# Tuning a minibinder against a NUDIX domain protein

The target is a NUDIX domain-containing protein from Pseudonocardiaceae. Its site consists mostly of loops, alongside a few strand residues and a glutamate-rich stretch of helix.

Target sequence: MELLPFDDYVAQLNRKRMSAGVLFYDAAGRVLLVEPSYKPHWDIPGGAVDAGEAPWTTAAREVREEIGIEPRLGRLLVIDYVTDDGRMPEGVAFVFDGGQLDQATVAELALTDPEIVSVRLCSLDDVASRVKPSLAARLRATLEALADGTTVLCEEGNPIGR

Starting binder, a 91-residue helical miniprotein: SSAAENERLLAEIEELKKEVRALLREFDDEDFADEMMSAAKKARRVAEAGAENEEIVSKARKIIDFIFAELARRRAGESTEGSLREFANLF

Predicted starting complex, target first:
Amino acid sequence: MELLPFDDYVAQLNRKRMSAGVLFYDAAGRVLLVEPSYKPHWDIPGGAVDAGEAPWTTAAREVREEIGIEPRLGRLLVIDYVTDDGRMPEGVAFVFDGGQLDQATVAELALTDPEIVSVRLCSLDDVASRVKPSLAARLRATLEALADGTTVLCEEGNPIGR
Amino acid sequence: SSAAENERLLAEIEELKKEVRALLREFDDEDFADEMMSAAKKARRVAEAGAENEEIVSKARKIIDFIFAELARRRAGESTEGSLREFANLF
């Protein structure tokens, strides 16, 4: 049996793509969504984790870029394993507690990222109509984790062990 | 001047990003669109970090060239899975 040279061994290590998002909400239980300019479904603030960047660093950077505030990130609410669907490789999504934002604050956000058309605090009914089903499931798990003071492990937005 | 040249380069990258955004609306594949937009934003950050460094600016342009090649491949119905993963891991 041949031993792999170290560089070849390292190059063959399995990898997962990562994304980091942030849940902002108001006292009425609405959640902040961003409207992207390049696709029909809305999203939460966040994005792909760059090489050499930790997920919480990405989360803070994306909030600054997309909605123009310096976030005070709380705890991790959800870890969501995303399966390889034949086109996109498997990944892990992180959702952090961003804390409360009221409507007055949201209305005054300076949107300087051209990829973001608008931002809105959305009711759960609005969420279901604006986001992909997998994100809607993830956000339900995220809100559960927030309410319970826990972190929820998910696969494709569905809590494991349910 | 060197500062003026760097500003022109960053403006060029921003115009290329606008073109990428417009093209991504043509695809009915939001996961692909998210990854391409993430790569475009990364190109801008790379250029900003090394605006006076020719090697780093060249890297940002290579990222943009890669994105346009992947968009063209997707329009032609060709697979982009392997090349996107390989590119992201190199930069």

All structures and binding effects here are computed, so however believable, none is a measurement. Swaps always name binder residues, and each variant is compared with the working design, the best so far.

## R25A/E30F

What happens when two charged residues turn nonpolar?

Result: R25A/E30F comes out behind in the prediction. A25 loses the contact with target Y38. Binder E30 lies against target K39, P40 and H41 and hydrogen-bonds to H41, whereas F30 only rests on H41. Either swap could be responsible.

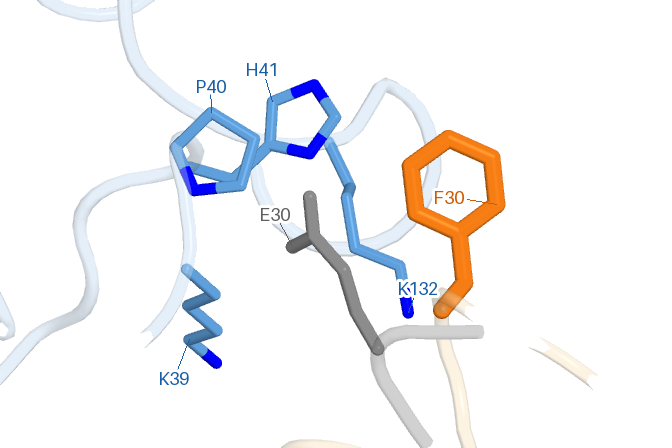
E30F beside target K39, P40, H41 and K132, with the old side chain gray, the new one orange and target residues blue. Dashes in these pictures mark polar contacts in a single prediction; some don't hold up in repeat predictions, and the text doesn't count them.

## R25Q

Does glutamine at position 25 make a difference?

Result: R25Q leaves predicted affinity about level and is not kept. Contact with target Y38 again disappears, suggesting that R25 is dispensable and E30F was the likelier problem.

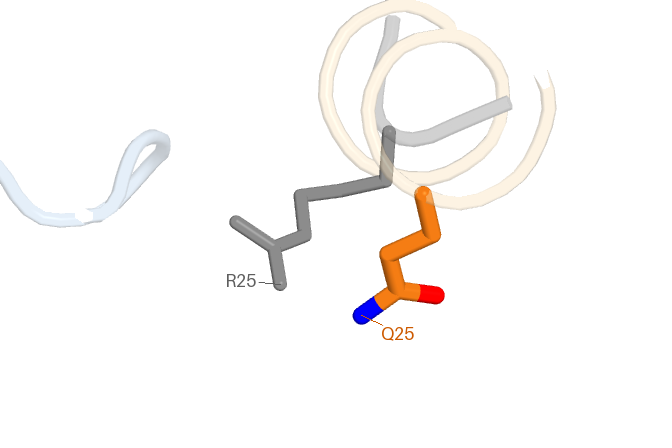
R25Q, with the old binder laid onto the new pose and no target residue near enough to draw.

## K41E

What does reversing a charge on helix 2 do?

Result: With K41E, predicted affinity falls. The lysine forms salt bridges with target E62, E65, E66 and D113. Glutamate instead sits near target E65 and E115, which probably repel it.

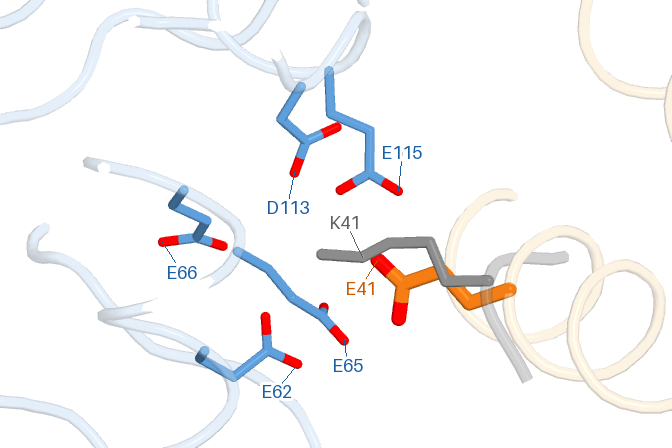
K41E among target E62, E65, E66, D113 and E115.

## R45Q

How does a neutral side chain fare one turn along?

Result: R45Q falls behind in the prediction. Arginine bridges to target D50 and E65, while glutamine only grazes D50. The pose shifts and other salt bridges open, so R45 may help position the helix.

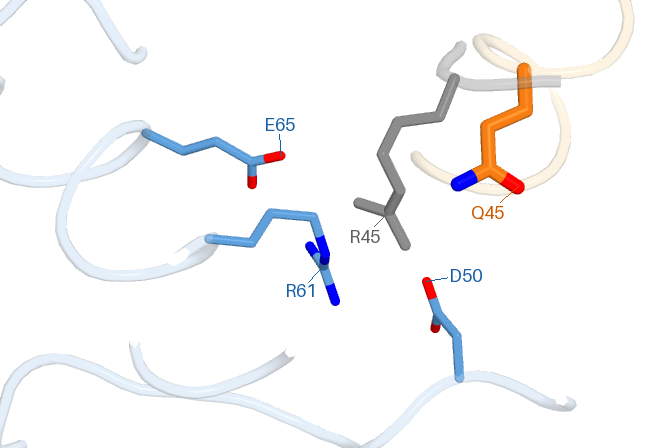
R45Q with target D50, R61 and E65.

## F27P

What about proline in the loop before helix 2?

Result: F27P raises predicted affinity sharply and joins the working design. Phenylalanine has no steady target contact, and proline merely brushes target R87. The pose shifts, however: binder R44 gains salt bridges to target D113 and E115, binder K41 trades D113 for E115, and binder R21 lets go of E115. Proline restricts the backbone, which may seat helix 2 more favorably.

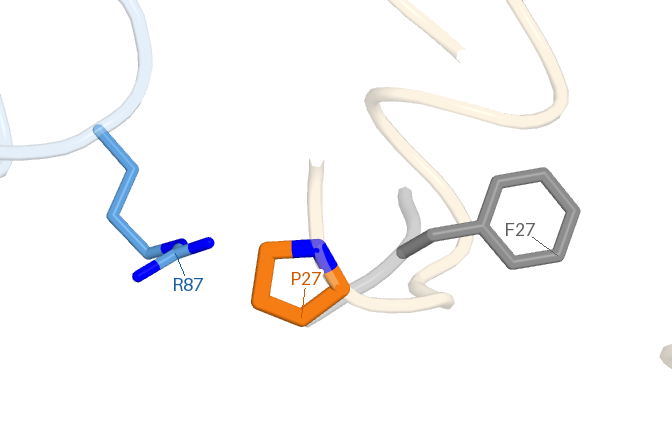
F27P near target R87, with the old binder laid onto the new pose.

## R45Y

How does an aromatic ring do at position 45?

Result: R45Y comes out far behind in the prediction. No reliable pose emerges, so its contacts cannot be read. As with glutamine, losing the charge that pairs with target D50 and E65 is a plausible cause.

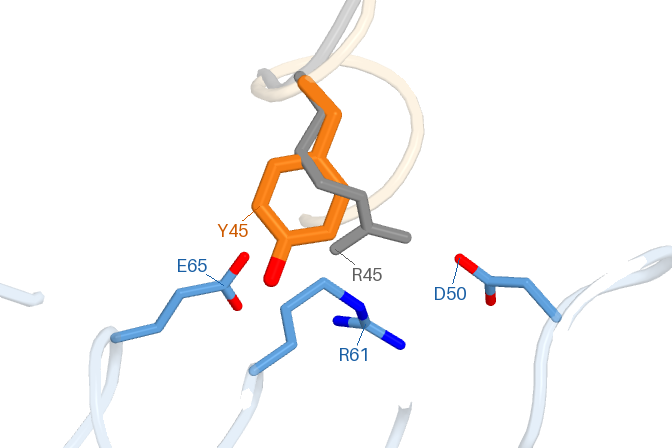
R45Y laid onto the earlier design's pose, with target D50, R61 and E65.

## V46A

Does shrinking the neighboring valine matter?

Result: Predicted affinity rises with V46A, which is carried forward. Neither side chain steadily touches the target, and binder K42 eases off target D50. The contacts do not explain the gain.

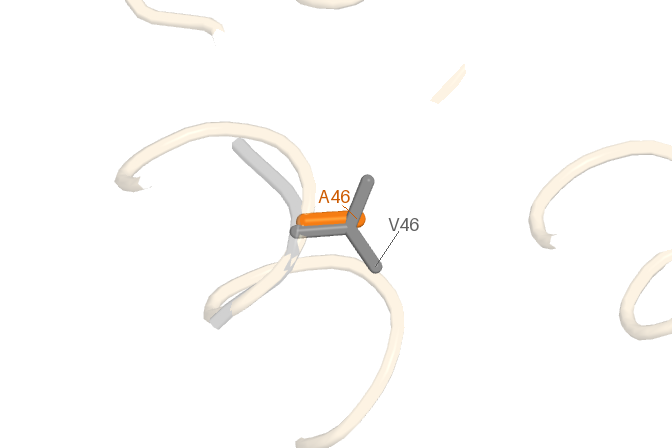
V46A, with no target residue near enough to draw.

## A33L/K42R

What comes of enlarging two side chains on helix 2?

Result: A33L/K42R comes out ahead in the prediction, and both swaps stay. Leucine, like alanine, lies against target Y38 but offers more nonpolar surface. Arginine settles against target D50, which lysine hardly reaches. Binder D31 also gains a salt bridge to target R87, and binder R44 switches from target E115 to E65. Neither swap can be credited alone.

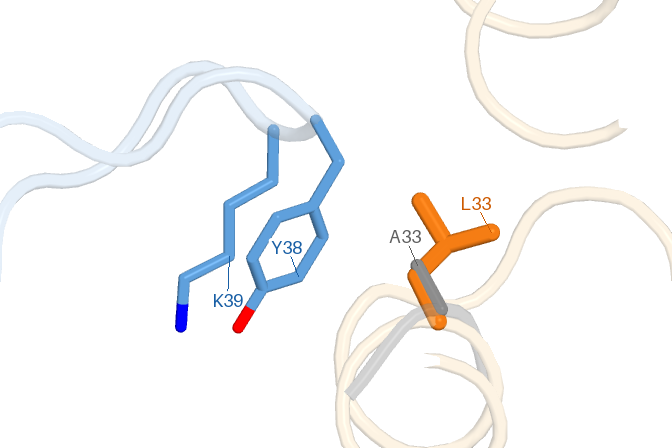
A33L beside target Y38 and K39.

## S38N

How does asparagine compare with serine midway along helix 2?

Result: S38N roughly ties in the prediction, so serine stays. Serine skims target A48 and asparagine skims both A48 and D50, apparently too lightly to matter.

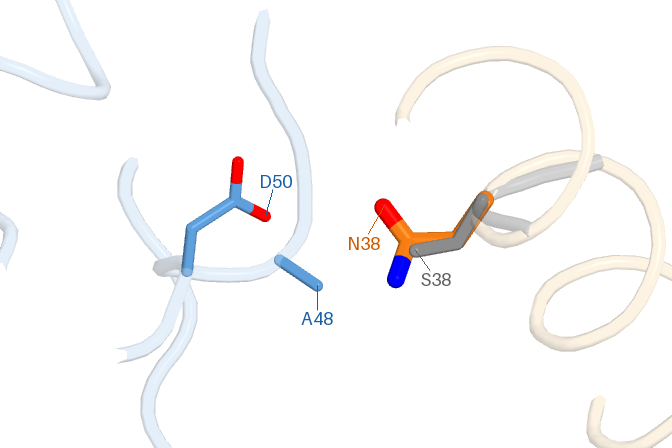
S38N near target A48 and D50.

## S38N/R75Y

What if that swap comes with a tyrosine on helix 3?

Result: Predicted affinity falls steeply with S38N/R75Y. Binder R75 leans on target K39 and hydrogen-bonds to its backbone, while Y75 finds no lasting contact. N38 still skims target A48. Since S38N alone changes little, suspicion falls on R75Y.

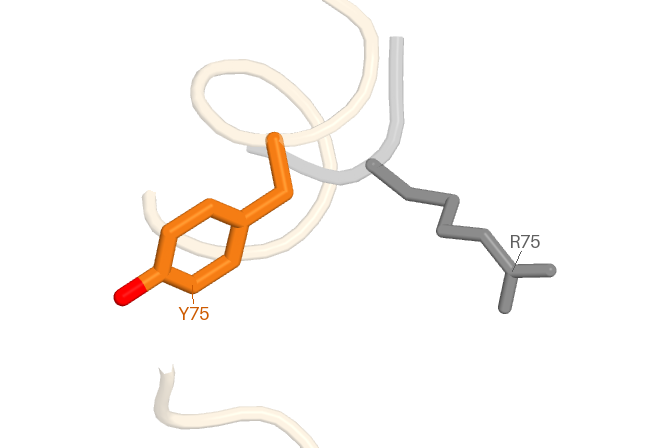
R75Y, with the old binder laid onto the new pose and no target residue near enough to draw.

## F32I/R75Y

And if the tyrosine is paired with isoleucine at position 32?

Result: F32I/R75Y lands far behind in the prediction. Binder F32 rests on target M88, whereas I32 only brushes M88 and R87. Y75 again loses hold of target K39, so the cost could come from either position.

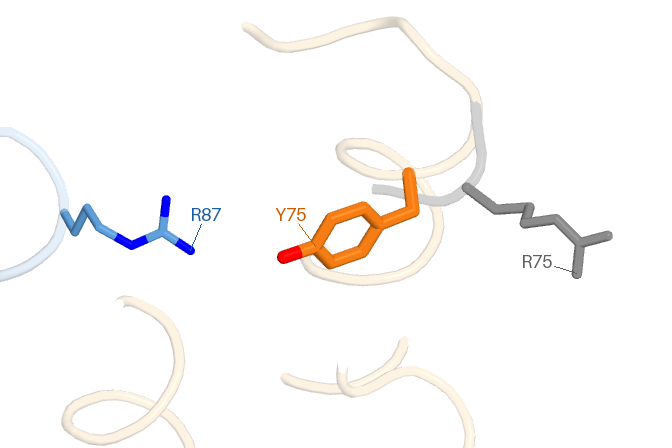
R75Y, with the old binder laid onto the new pose and target R87 drawn.

## E30Q/K41Y

What follows from neutralizing an acid and a base together?

Result: E30Q/K41Y sends predicted affinity far down. The variant has no trustworthy pose. In the working design, E30 hydrogen-bonds to target H41, and K41 bridges to target E62, E66 and E115. Tyrosine cannot form those salt bridges, though E30Q may contribute too.

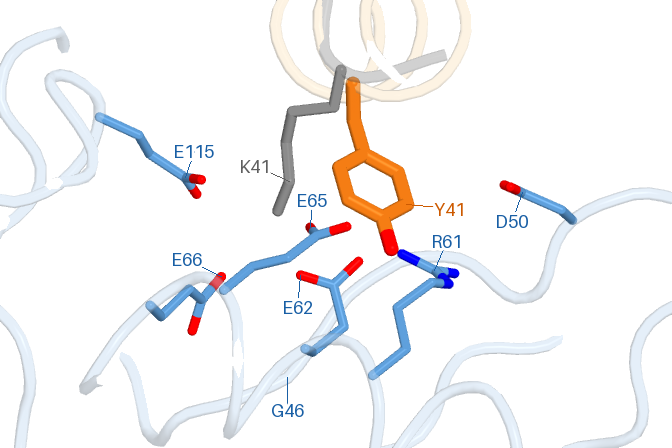
K41Y laid onto the earlier design's pose, with target residues including E62, E65, E66 and E115.

## F32I

What does the isoleucine do alone?

Result: F32I leaves predicted affinity about unchanged and is not adopted. The side chain rests on target R87 instead of M88, apparently an even trade.

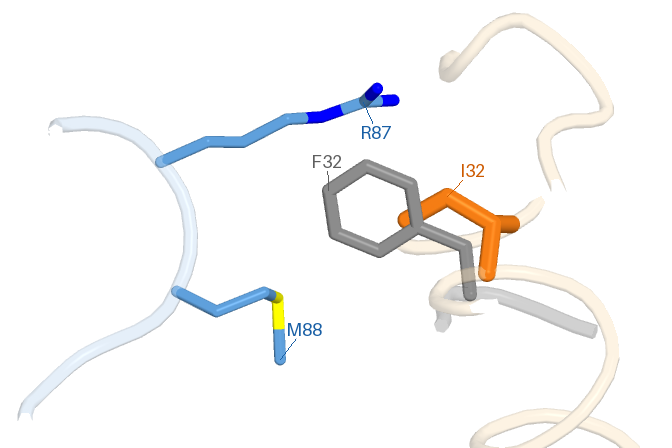
F32I beside target R87 and M88.

## R75Y

And the tyrosine alone?

Result: R75Y comes out far behind in the prediction, enough to account for both paired variants containing it. Here the ring does lie against target S37, Y38, K39 and P40, but the hydrogen bond to the K39 backbone is missing, as in every Y75 variant. Ring contact seems no substitute for that bond or for arginine's charge.

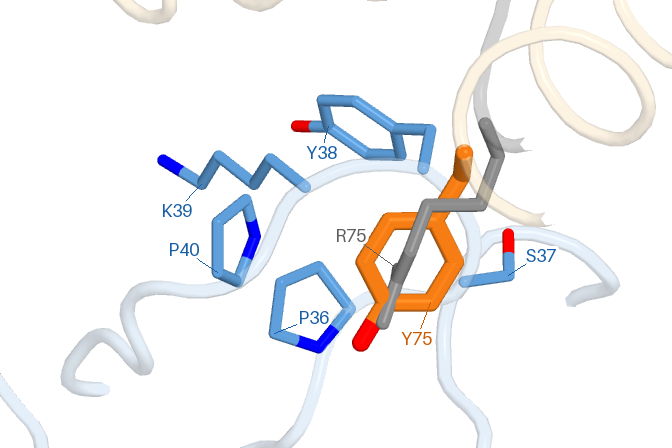
R75Y with target P36, S37, Y38, K39 and P40.

## F68K

What happens when a ring on helix 3 becomes lysine?

Result: Predicted affinity falls with F68K. Phenylalanine rests on target P114, while lysine makes no steady contact. Binder R75 also loses its grip on target K39, so the ring may help hold helix 3 in place.

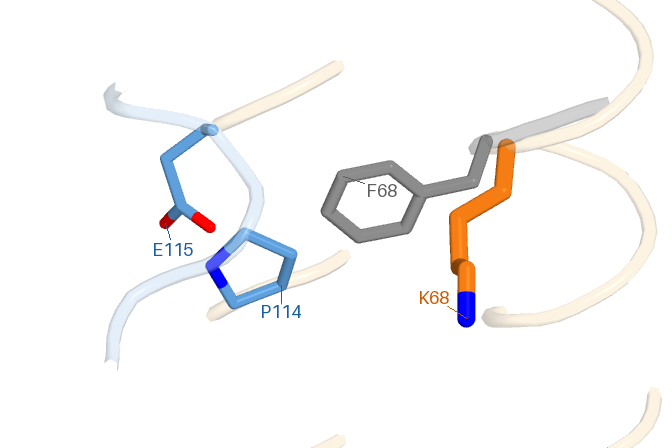
F68K near target P114 and E115.

## F27P/A33L/K42R/V46A

The best design overall carries these four swaps. It comes out far ahead of the start in the prediction, with a confidently modelled interface.

Final sequence: SSAAENERLLAEIEELKKEVRALLREPDDEDFLDEMMSAAKRARRAAEAGAENEEIVSKARKIIDFIFAELARRRAGESTEGSLREFANLF

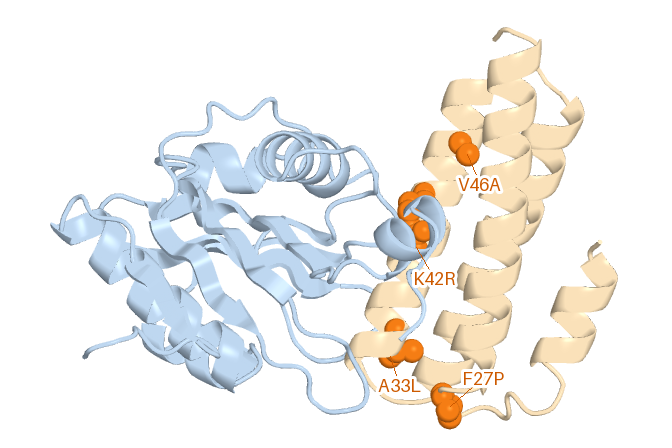
The final complex, target pale blue and binder pale orange, with side chains that differ from the start as orange spheres.

## What this target wants

The predictions favor positive side chains on helix 2, with binder K41, R42, R44 and R45 facing the target's acidic D50, E62, E65, E66, D113 and E115. Along the target loop from Y38 to H41, they favor hydrogen bonds from binder E30, D34 and R75, with nonpolar L33, M37 and L71 against Y38. Binder F68 supplies a ring for target P114.

Proline at binder position 27 and alanine at 46 help despite little or no target contact, while positions 25, 32 and 38 each tolerate the single swap tried. The predictions argue against removing the positive charge at 41 or 45, placing lysine at 68, or trading R75 for tyrosine.